# Fitting a two-helix minibinder to a DUF3261 protein

A lysine on a short loop marks one edge of the site we are about to explore. Beside it lies a sheet of strands with a largely nonpolar patch, bordered by polar and charged residues. The target is a DUF3261 domain-containing protein from Methylococcaceae, and our sequence may cover just one domain.

Here is the target: MAGLHVVRRGLPAALAAILIAACTPPPPTAALPALAAPQGPTRHVLQLVAASWPGGNASLLCVLELNAERIALAGTSKDGLSLFNLSYDGEYLVLDKNPLLPDTVDPRAIVADMQLIYWPAAALQDRLPPGWHLQTGATRRELFQGEEKIAEIVYLSSEADWPRHAELANLRYGYRLSIDTLSYELVSE

And here is the starting minibinder, 65 residues long: HESRRERRRERRERLEKLLREIREGFEKLMELLENGDDGDEEEIEKLIKRLRKLSRDIFKVLREQ

Computed backbone of the complex, before any changes:
Amino acid sequence: MAGLHVVRRGLPAALAAILIAACTPPPPTAALPALAAPQGPTRHVLQLVAASWPGGNASLLCVLELNAERIALAGTSKDGLSLFNLSYDGEYLVLDKNPLLPDTVDPRAIVADMQLIYWPAAALQDRLPPGWHLQTGATRRELFQGEEKIAEIVYLSSEADWPRHAELANLRYGYRLSIDTLSYELVSE
Amino acid sequence: HESRRERRRERRERLEKLLREIREGFEKLMELLENGDDGDEEEIEKLIKRLRKLSRDIFKVLREQ
């Protein structure tokens, strides 16, 4: 029973990718990029995420820990109706959420978007299946499957280690994310 | 087993409490930012420091499991 992708109508709460995907399922035979491994020194990030899609919008406050062993993310919506946490160790991905967050939320999409925005381009390119490619510039990234543009990311400024503002448009599923980093810390161990 | 279930419940309750505190801080931060008062810069900085401390507690809980 592979029930990680549940199609349901839900609250316009937090994670637009899954709600939109439930309404317009992707082609069944397309290969999908694998998630990249956790990587890098321990970093702690506090973020405001504004998600928007044709049926609504949501704002989240997210706290994120990244290191070479795992990705740990916890978040809450502005209205307090959605609470979740997520952990990915490179092999197993676990989402824990309160019942008000729709079952249609796909934690792989959360990790995939975060990695597309923040992982080094080379690490992402190593995971692309045949026919997919990533175009990168100083202030943007574009993900393609063949001639179809799947997603586009725009950074406020030329990239350093961590952009303060990033905007992602997922063109295949019709949602947008605007992410403002309120705090970024490189943690000394 | 019963002890694993109890530990998961305790972990979830701790995370929920911390996330409620984060949300309360988030609401206050958004109010300060919407008002746009220059005198609020010190309060905003203190609030961000508090949110950082709460987030470290969250990460500790997530690591212990």

The structures are models and the outcomes are computed, so every effect on binding is a prediction rather than a measurement.

At the outset, the binder's first helix rests Leu19, Ile22 and Phe26 on the target, with Phe26 reaching the loop lysine, Lys78. Its second helix contributes Leu51 and Phe59, while Arg56 and Arg63 form salt bridges with target Glu185 and Glu65. A script picks each substitution and applies it to the best design so far, which we call the incumbent.

## 1. Arg52 to Met

We begin with Arg52 to Met, and this binder is predicted to bind more strongly than the starting design. Arginine, on the second helix, touches target Ser183 and hydrogen-bonds to it. Methionine gives up that bond but keeps the contact, and also lies against target His44 and Leu46. A flexible, uncharged chain plausibly suits this partly nonpolar spot.

The whole pose shifts too. Binder Phe26 gains target Ser59, Leu60 and Thr76, while Arg12 loses its salt bridge to target Asp96, and Leu19 and Ile22 slip off target Ala74 and Leu61, respectively. The benefit may therefore be partly indirect. We carry Met52 forward.

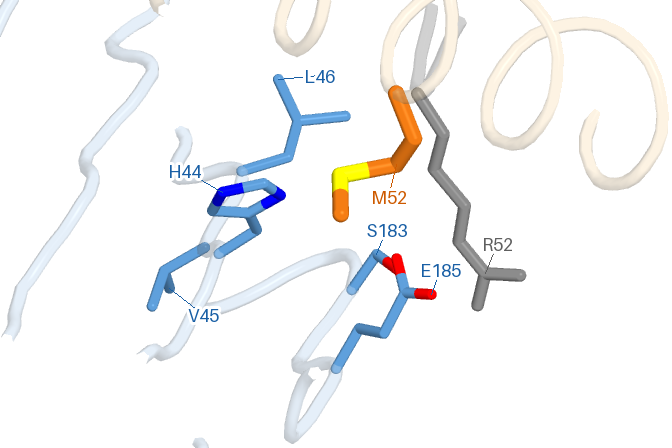
Arg52 to Met, with the old side chain in gray, the new one in orange, and target residues including His44, Leu46 and Ser183 in blue. In every panel, a dashed line is a polar contact in that particular model; the text counts only contacts that most of the models share.

## 2. Ser55 to Phe

The Ser55 to Phe variant shows far poorer predicted binding. Serine sits on the second helix, directly against target Val63. With phenylalanine, the model finds no reliable placement for the binder, so we have no new contacts to read. Most likely the ring is too large for the space, even beside a nonpolar neighbor. Ser55 stays.

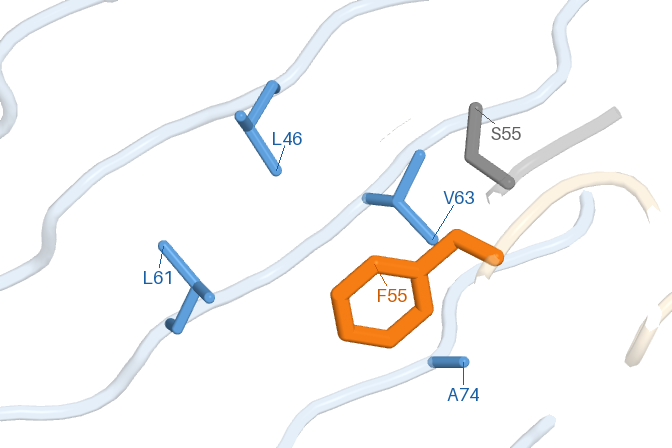
Ser55 to Phe, near target Leu46, Leu61, Val63 and Ala74.

## 3. Leu19 to Met

For the binder carrying Leu19 to Met, the modeled association is favored over the incumbent. On the first helix, leucine touches target Leu83. Methionine keeps that partner and recovers target Ala74, although binder Arg23 loses touch with target Gly80. The longer, unbranched chain seems better able to span these nonpolar residues. Met19 joins the incumbent.

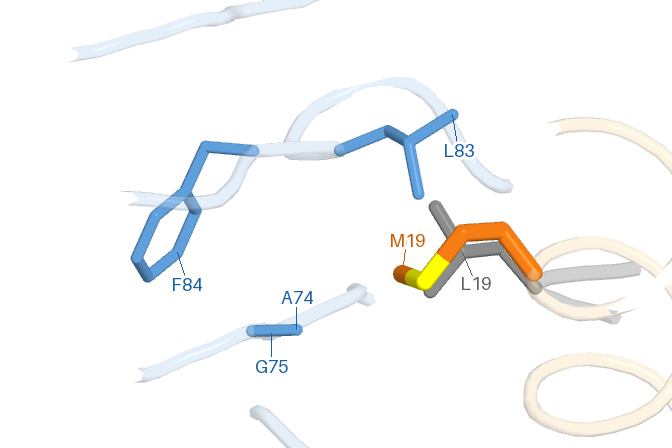
Leu19 to Met, beside target Ala74 and Leu83.

## 4. Arg23 to Gly

Next comes Arg23 to Gly, and this binder is expected to bind about as strongly as the incumbent. Arginine reaches from the first helix to target Lys78 and Asp79 in the loop; glycine only grazes Thr76 and Gly80.

Nearby, binder Met19 trades target Leu83 for Ser82, and Glu27 leaves target Lys78, while Ile22 and Ile58 gain target Thr76 and Val63, respectively. Perhaps these changes offset one another, or the arginine contributes little. We keep Arg23.

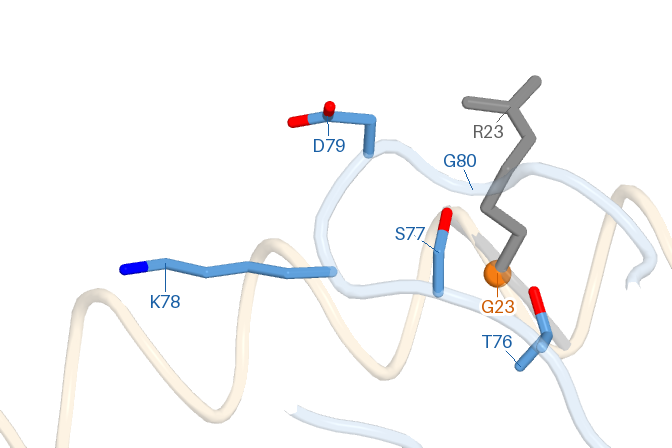
Arg23 to Gly, with target residues Thr76 through Gly80.

## 5. Ile22 to Leu

The Ile22 to Leu variant shows better computed binding. From the first helix, isoleucine makes only glancing contact with target Leu61, Val63 and Thr76. Leucine settles against all of them, and binder Arg23 also picks up Thr76.

These side chains are isomers, which points to shape. Leucine branches farther from the backbone, apparently placing its methyl groups where the sheet can meet them. It also generally suits a helix better. Leu22 is carried forward.

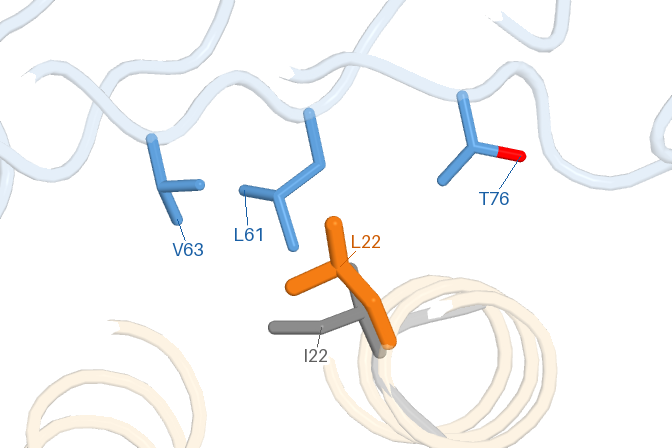
Ile22 to Leu, facing target Leu61, Val63 and Thr76.

## 6. Leu18 to Ala

With Leu18 to Ala, the predicted association is on par with the incumbent. Neither residue keeps a stable contact with the target. Although position 18 is next to Met19, successive residues in a helix point in different directions, which probably explains the tolerance. Leu18 remains.

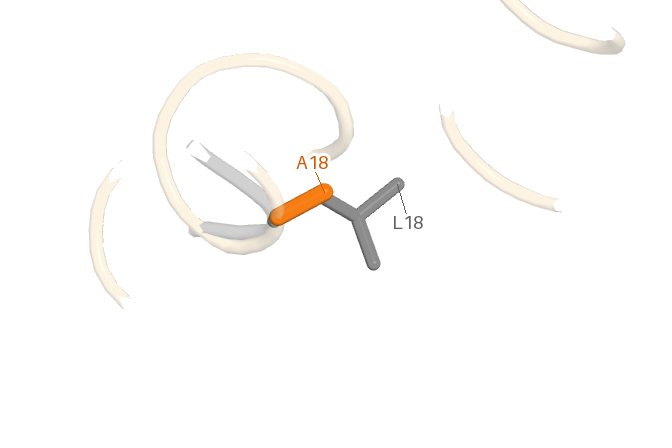
Leu18 to Ala, with no target residue close enough to draw.

## 7. Leu22 to Lys

We evaluate Leu22 to Lys, and this binder is predicted to bind far more weakly than the incumbent. Leucine nestles against target Leu61, Val63 and Thr76, whereas lysine leaves the model without a trustworthy arrangement of the complex. Burying a charge here would mean stripping away its water with no acidic partner to compensate. That likely cost fits the series at this position: leucine first, isoleucine next, lysine far behind. We retain Leu22.

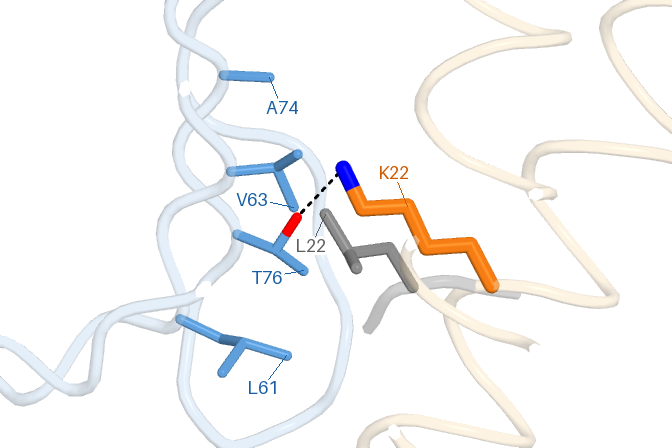
Lysine in place of Leu22, near target Leu61, Val63, Ala74 and Thr76.

## 8. Glu34 to Asp

The Glu34 to Asp variant shows essentially unchanged binding in the model. The substitution shortens an acidic side chain late in the first helix. Target Lys78 is in the vicinity, but neither acid engages the target consistently, so length seems unimportant. Glu34 stays.

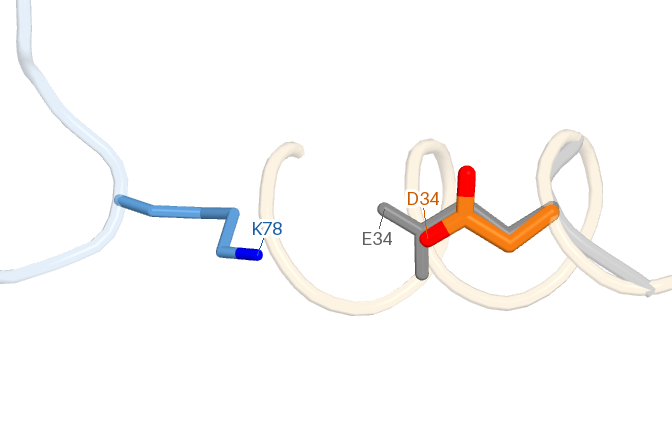
Glu34 to Asp, with target Lys78.

## 9. Glu10 to Asp

For Glu10 to Asp, the computed association matches the incumbent's. This first-helix position has no lasting target contact before or after, and its charge is preserved. Binder Arg23 picks up target Gly80, with no evident benefit. We keep Glu10.

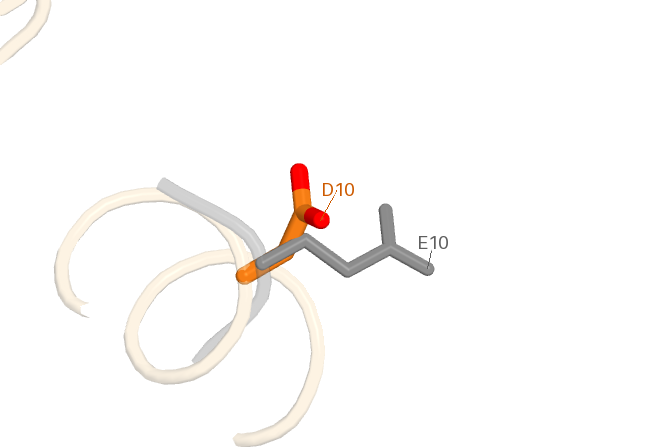
Glu10 to Asp, with no target residue within drawing range.

## 10. Arg23 to Gln

Now we try Arg23 to Gln, and this binder is expected to bind about as well as the incumbent. Arginine lies against target Thr76 and Lys78. Glutamine preserves both, adds Gly80 and hydrogen-bonds to the backbone of Lys78. Why no gain? A hydrogen bond at an exposed edge may simply replace one to water. Arg23 remains.

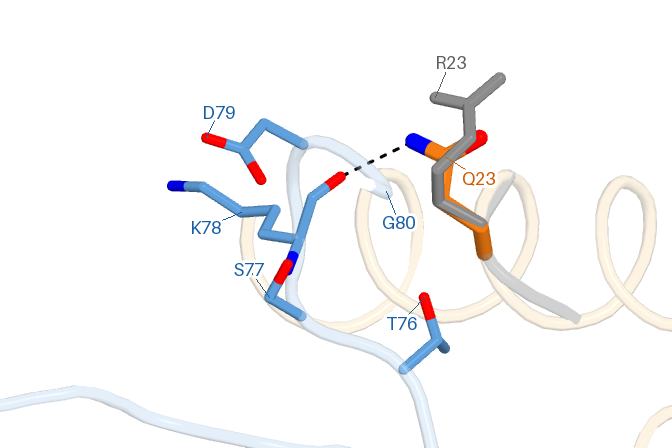
Arg23 to Gln, alongside target Thr76, Lys78 and Gly80.

## 11. Arg23 to Gly

The Arg23 to Gly variant, now with Leu22 in place, shows little change in predicted binding. Arginine's contacts with target Thr76 and Lys78 give way to a light brush with Thr76 and Gly80. Again binder Met19 swaps target Leu83 for Ser82, Glu27 loses target Lys78, and Ile58 gains target Val63. With arginine, glutamine and glycine faring alike, this side chain appears dispensable. The incumbent stands.

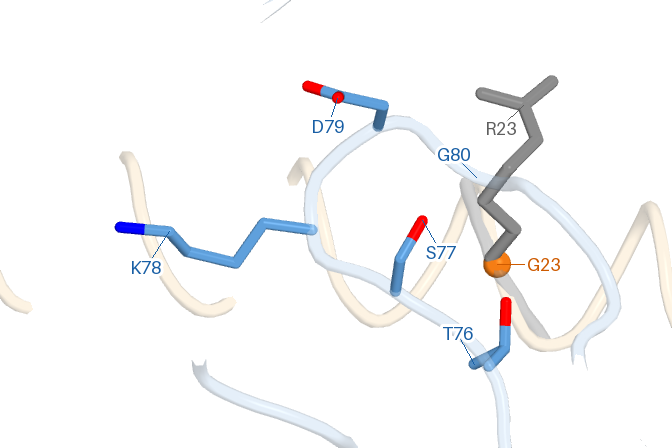
Arg23 to Gly, beside target Thr76, Lys78 and Gly80.

## 12. Glu42 to Ala

For the binder carrying Glu42 to Ala, the modeled association is level with the incumbent. We remove a charge from the second helix, but neither residue holds on to the target, so there is presumably little to lose. Glu42 stays.

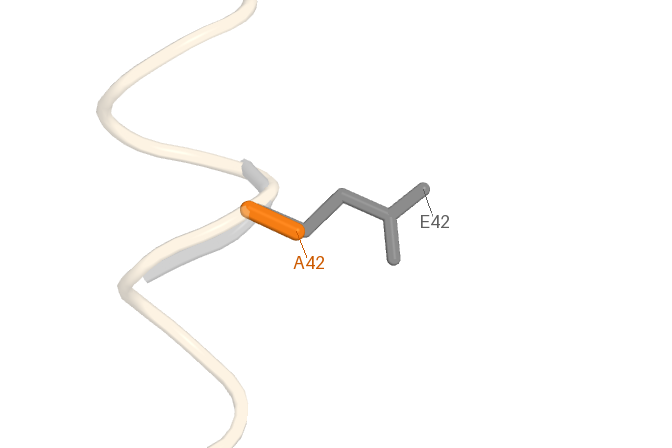
Glu42 to Ala, with no target residue near enough to show.

## 13. Arg7 to Lys

We turn to Arg7 to Lys, and this binder is predicted to bind about as strongly as the incumbent. Both residues are positive, and neither finds a steady target partner from this spot early in the first helix. Binder Arg23 gains target Gly80, again without apparent consequence. We keep Arg7.

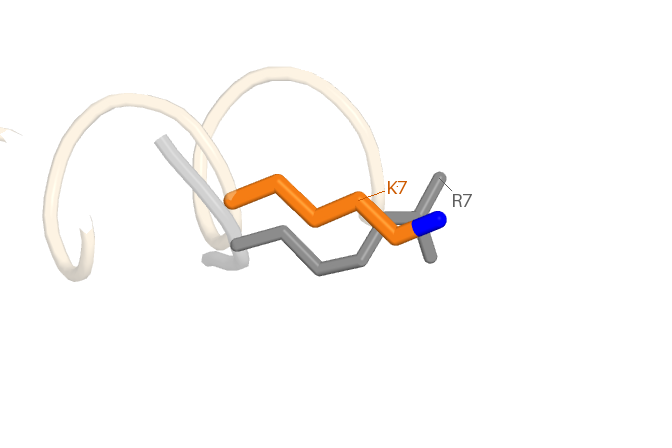
Arg7 to Lys, with no target residue close enough to appear.

## 14. Ser3 to Thr

The Ser3 to Thr variant shows unchanged computed binding. The extra methyl group sits in the binder's opening loop, where neither residue makes persistent target contact. Binder Arg23 touches target Gly80 once more; its recurrence after unrelated substitutions suggests a marginal contact. Ser3 remains.

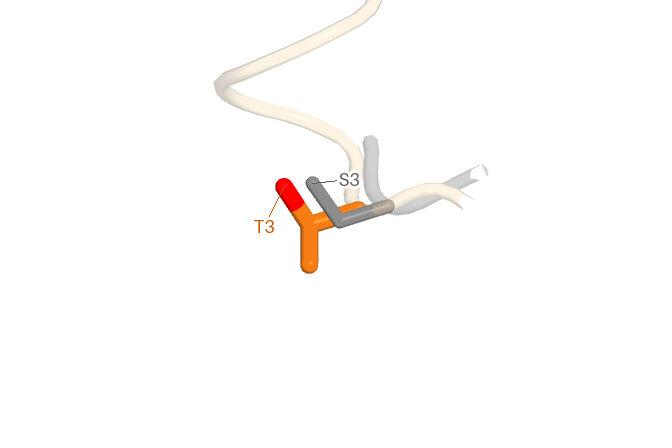
Ser3 to Thr, with no target residue in drawing range.

## 15. Glu27 to Met

With Glu27 to Met, the predicted association is on par with the incumbent. Both side chains lean from the first helix onto target Lys78. We might expect the acid to matter beside a lysine, but the modeled contact is simple packing, which methionine apparently supplies equally well. Glu27 stays.

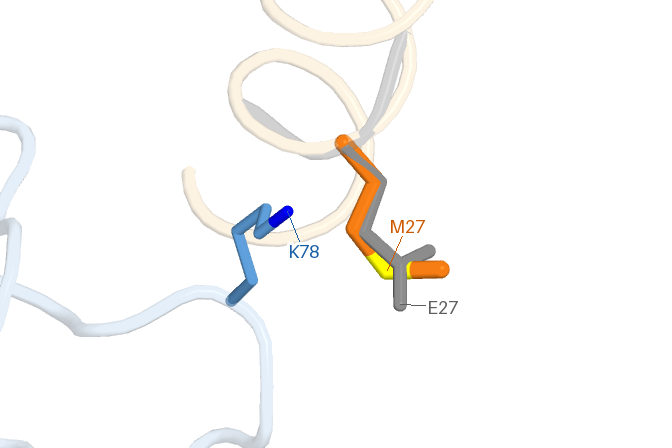
Glu27 to Met, next to target Lys78.

## What this target asks of a binder

Our best design is design 5, combining Arg52 to Met, Leu19 to Met and Ile22 to Leu. It is predicted to bind far better than the start, with a confidently modeled interface.

Here is its sequence: HESRRERRRERRERLEKLMRELREGFEKLMELLENGDDGDEEEIEKLIKRLMKLSRDIFKVLREQ

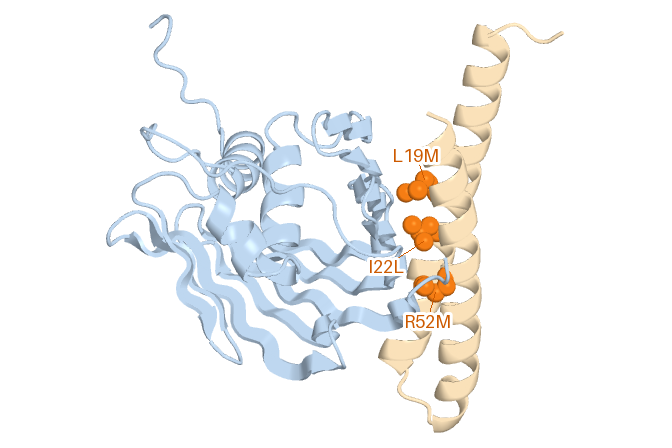
The whole final complex, with the target in pale blue, the binder in pale orange, and side chains that differ from the start as orange spheres.

The predictions favor nonpolar side chains shaped to the sheet: leucine at binder position 22 against target Leu61, Val63 and Thr76; methionine at 19 across target Ala74 and Leu83; and methionine at 52 over target His44, Leu46 and Ser183.

Around them, binder Phe26 lies between target Leu48 and Lys78, Leu51 rests on target Leu46 and Leu61, and Phe59 covers target His44 and Val63 through Glu65. Binder Arg56 and Arg63 keep their salt bridges to target Glu185 and Glu65, though Arg63 also sits near the like-charged target Arg70. These positions are never substituted, so their importance is inferred from contacts alone.

Binder positions 23 and 27 tolerate the alternatives tried, as do those without stable target contact. Above all, the predictions favor keeping a small residue at 55, opposite target Val63, and a well-fitted nonpolar one at 22, avoiding a bulky ring at the former and a buried charge at the latter.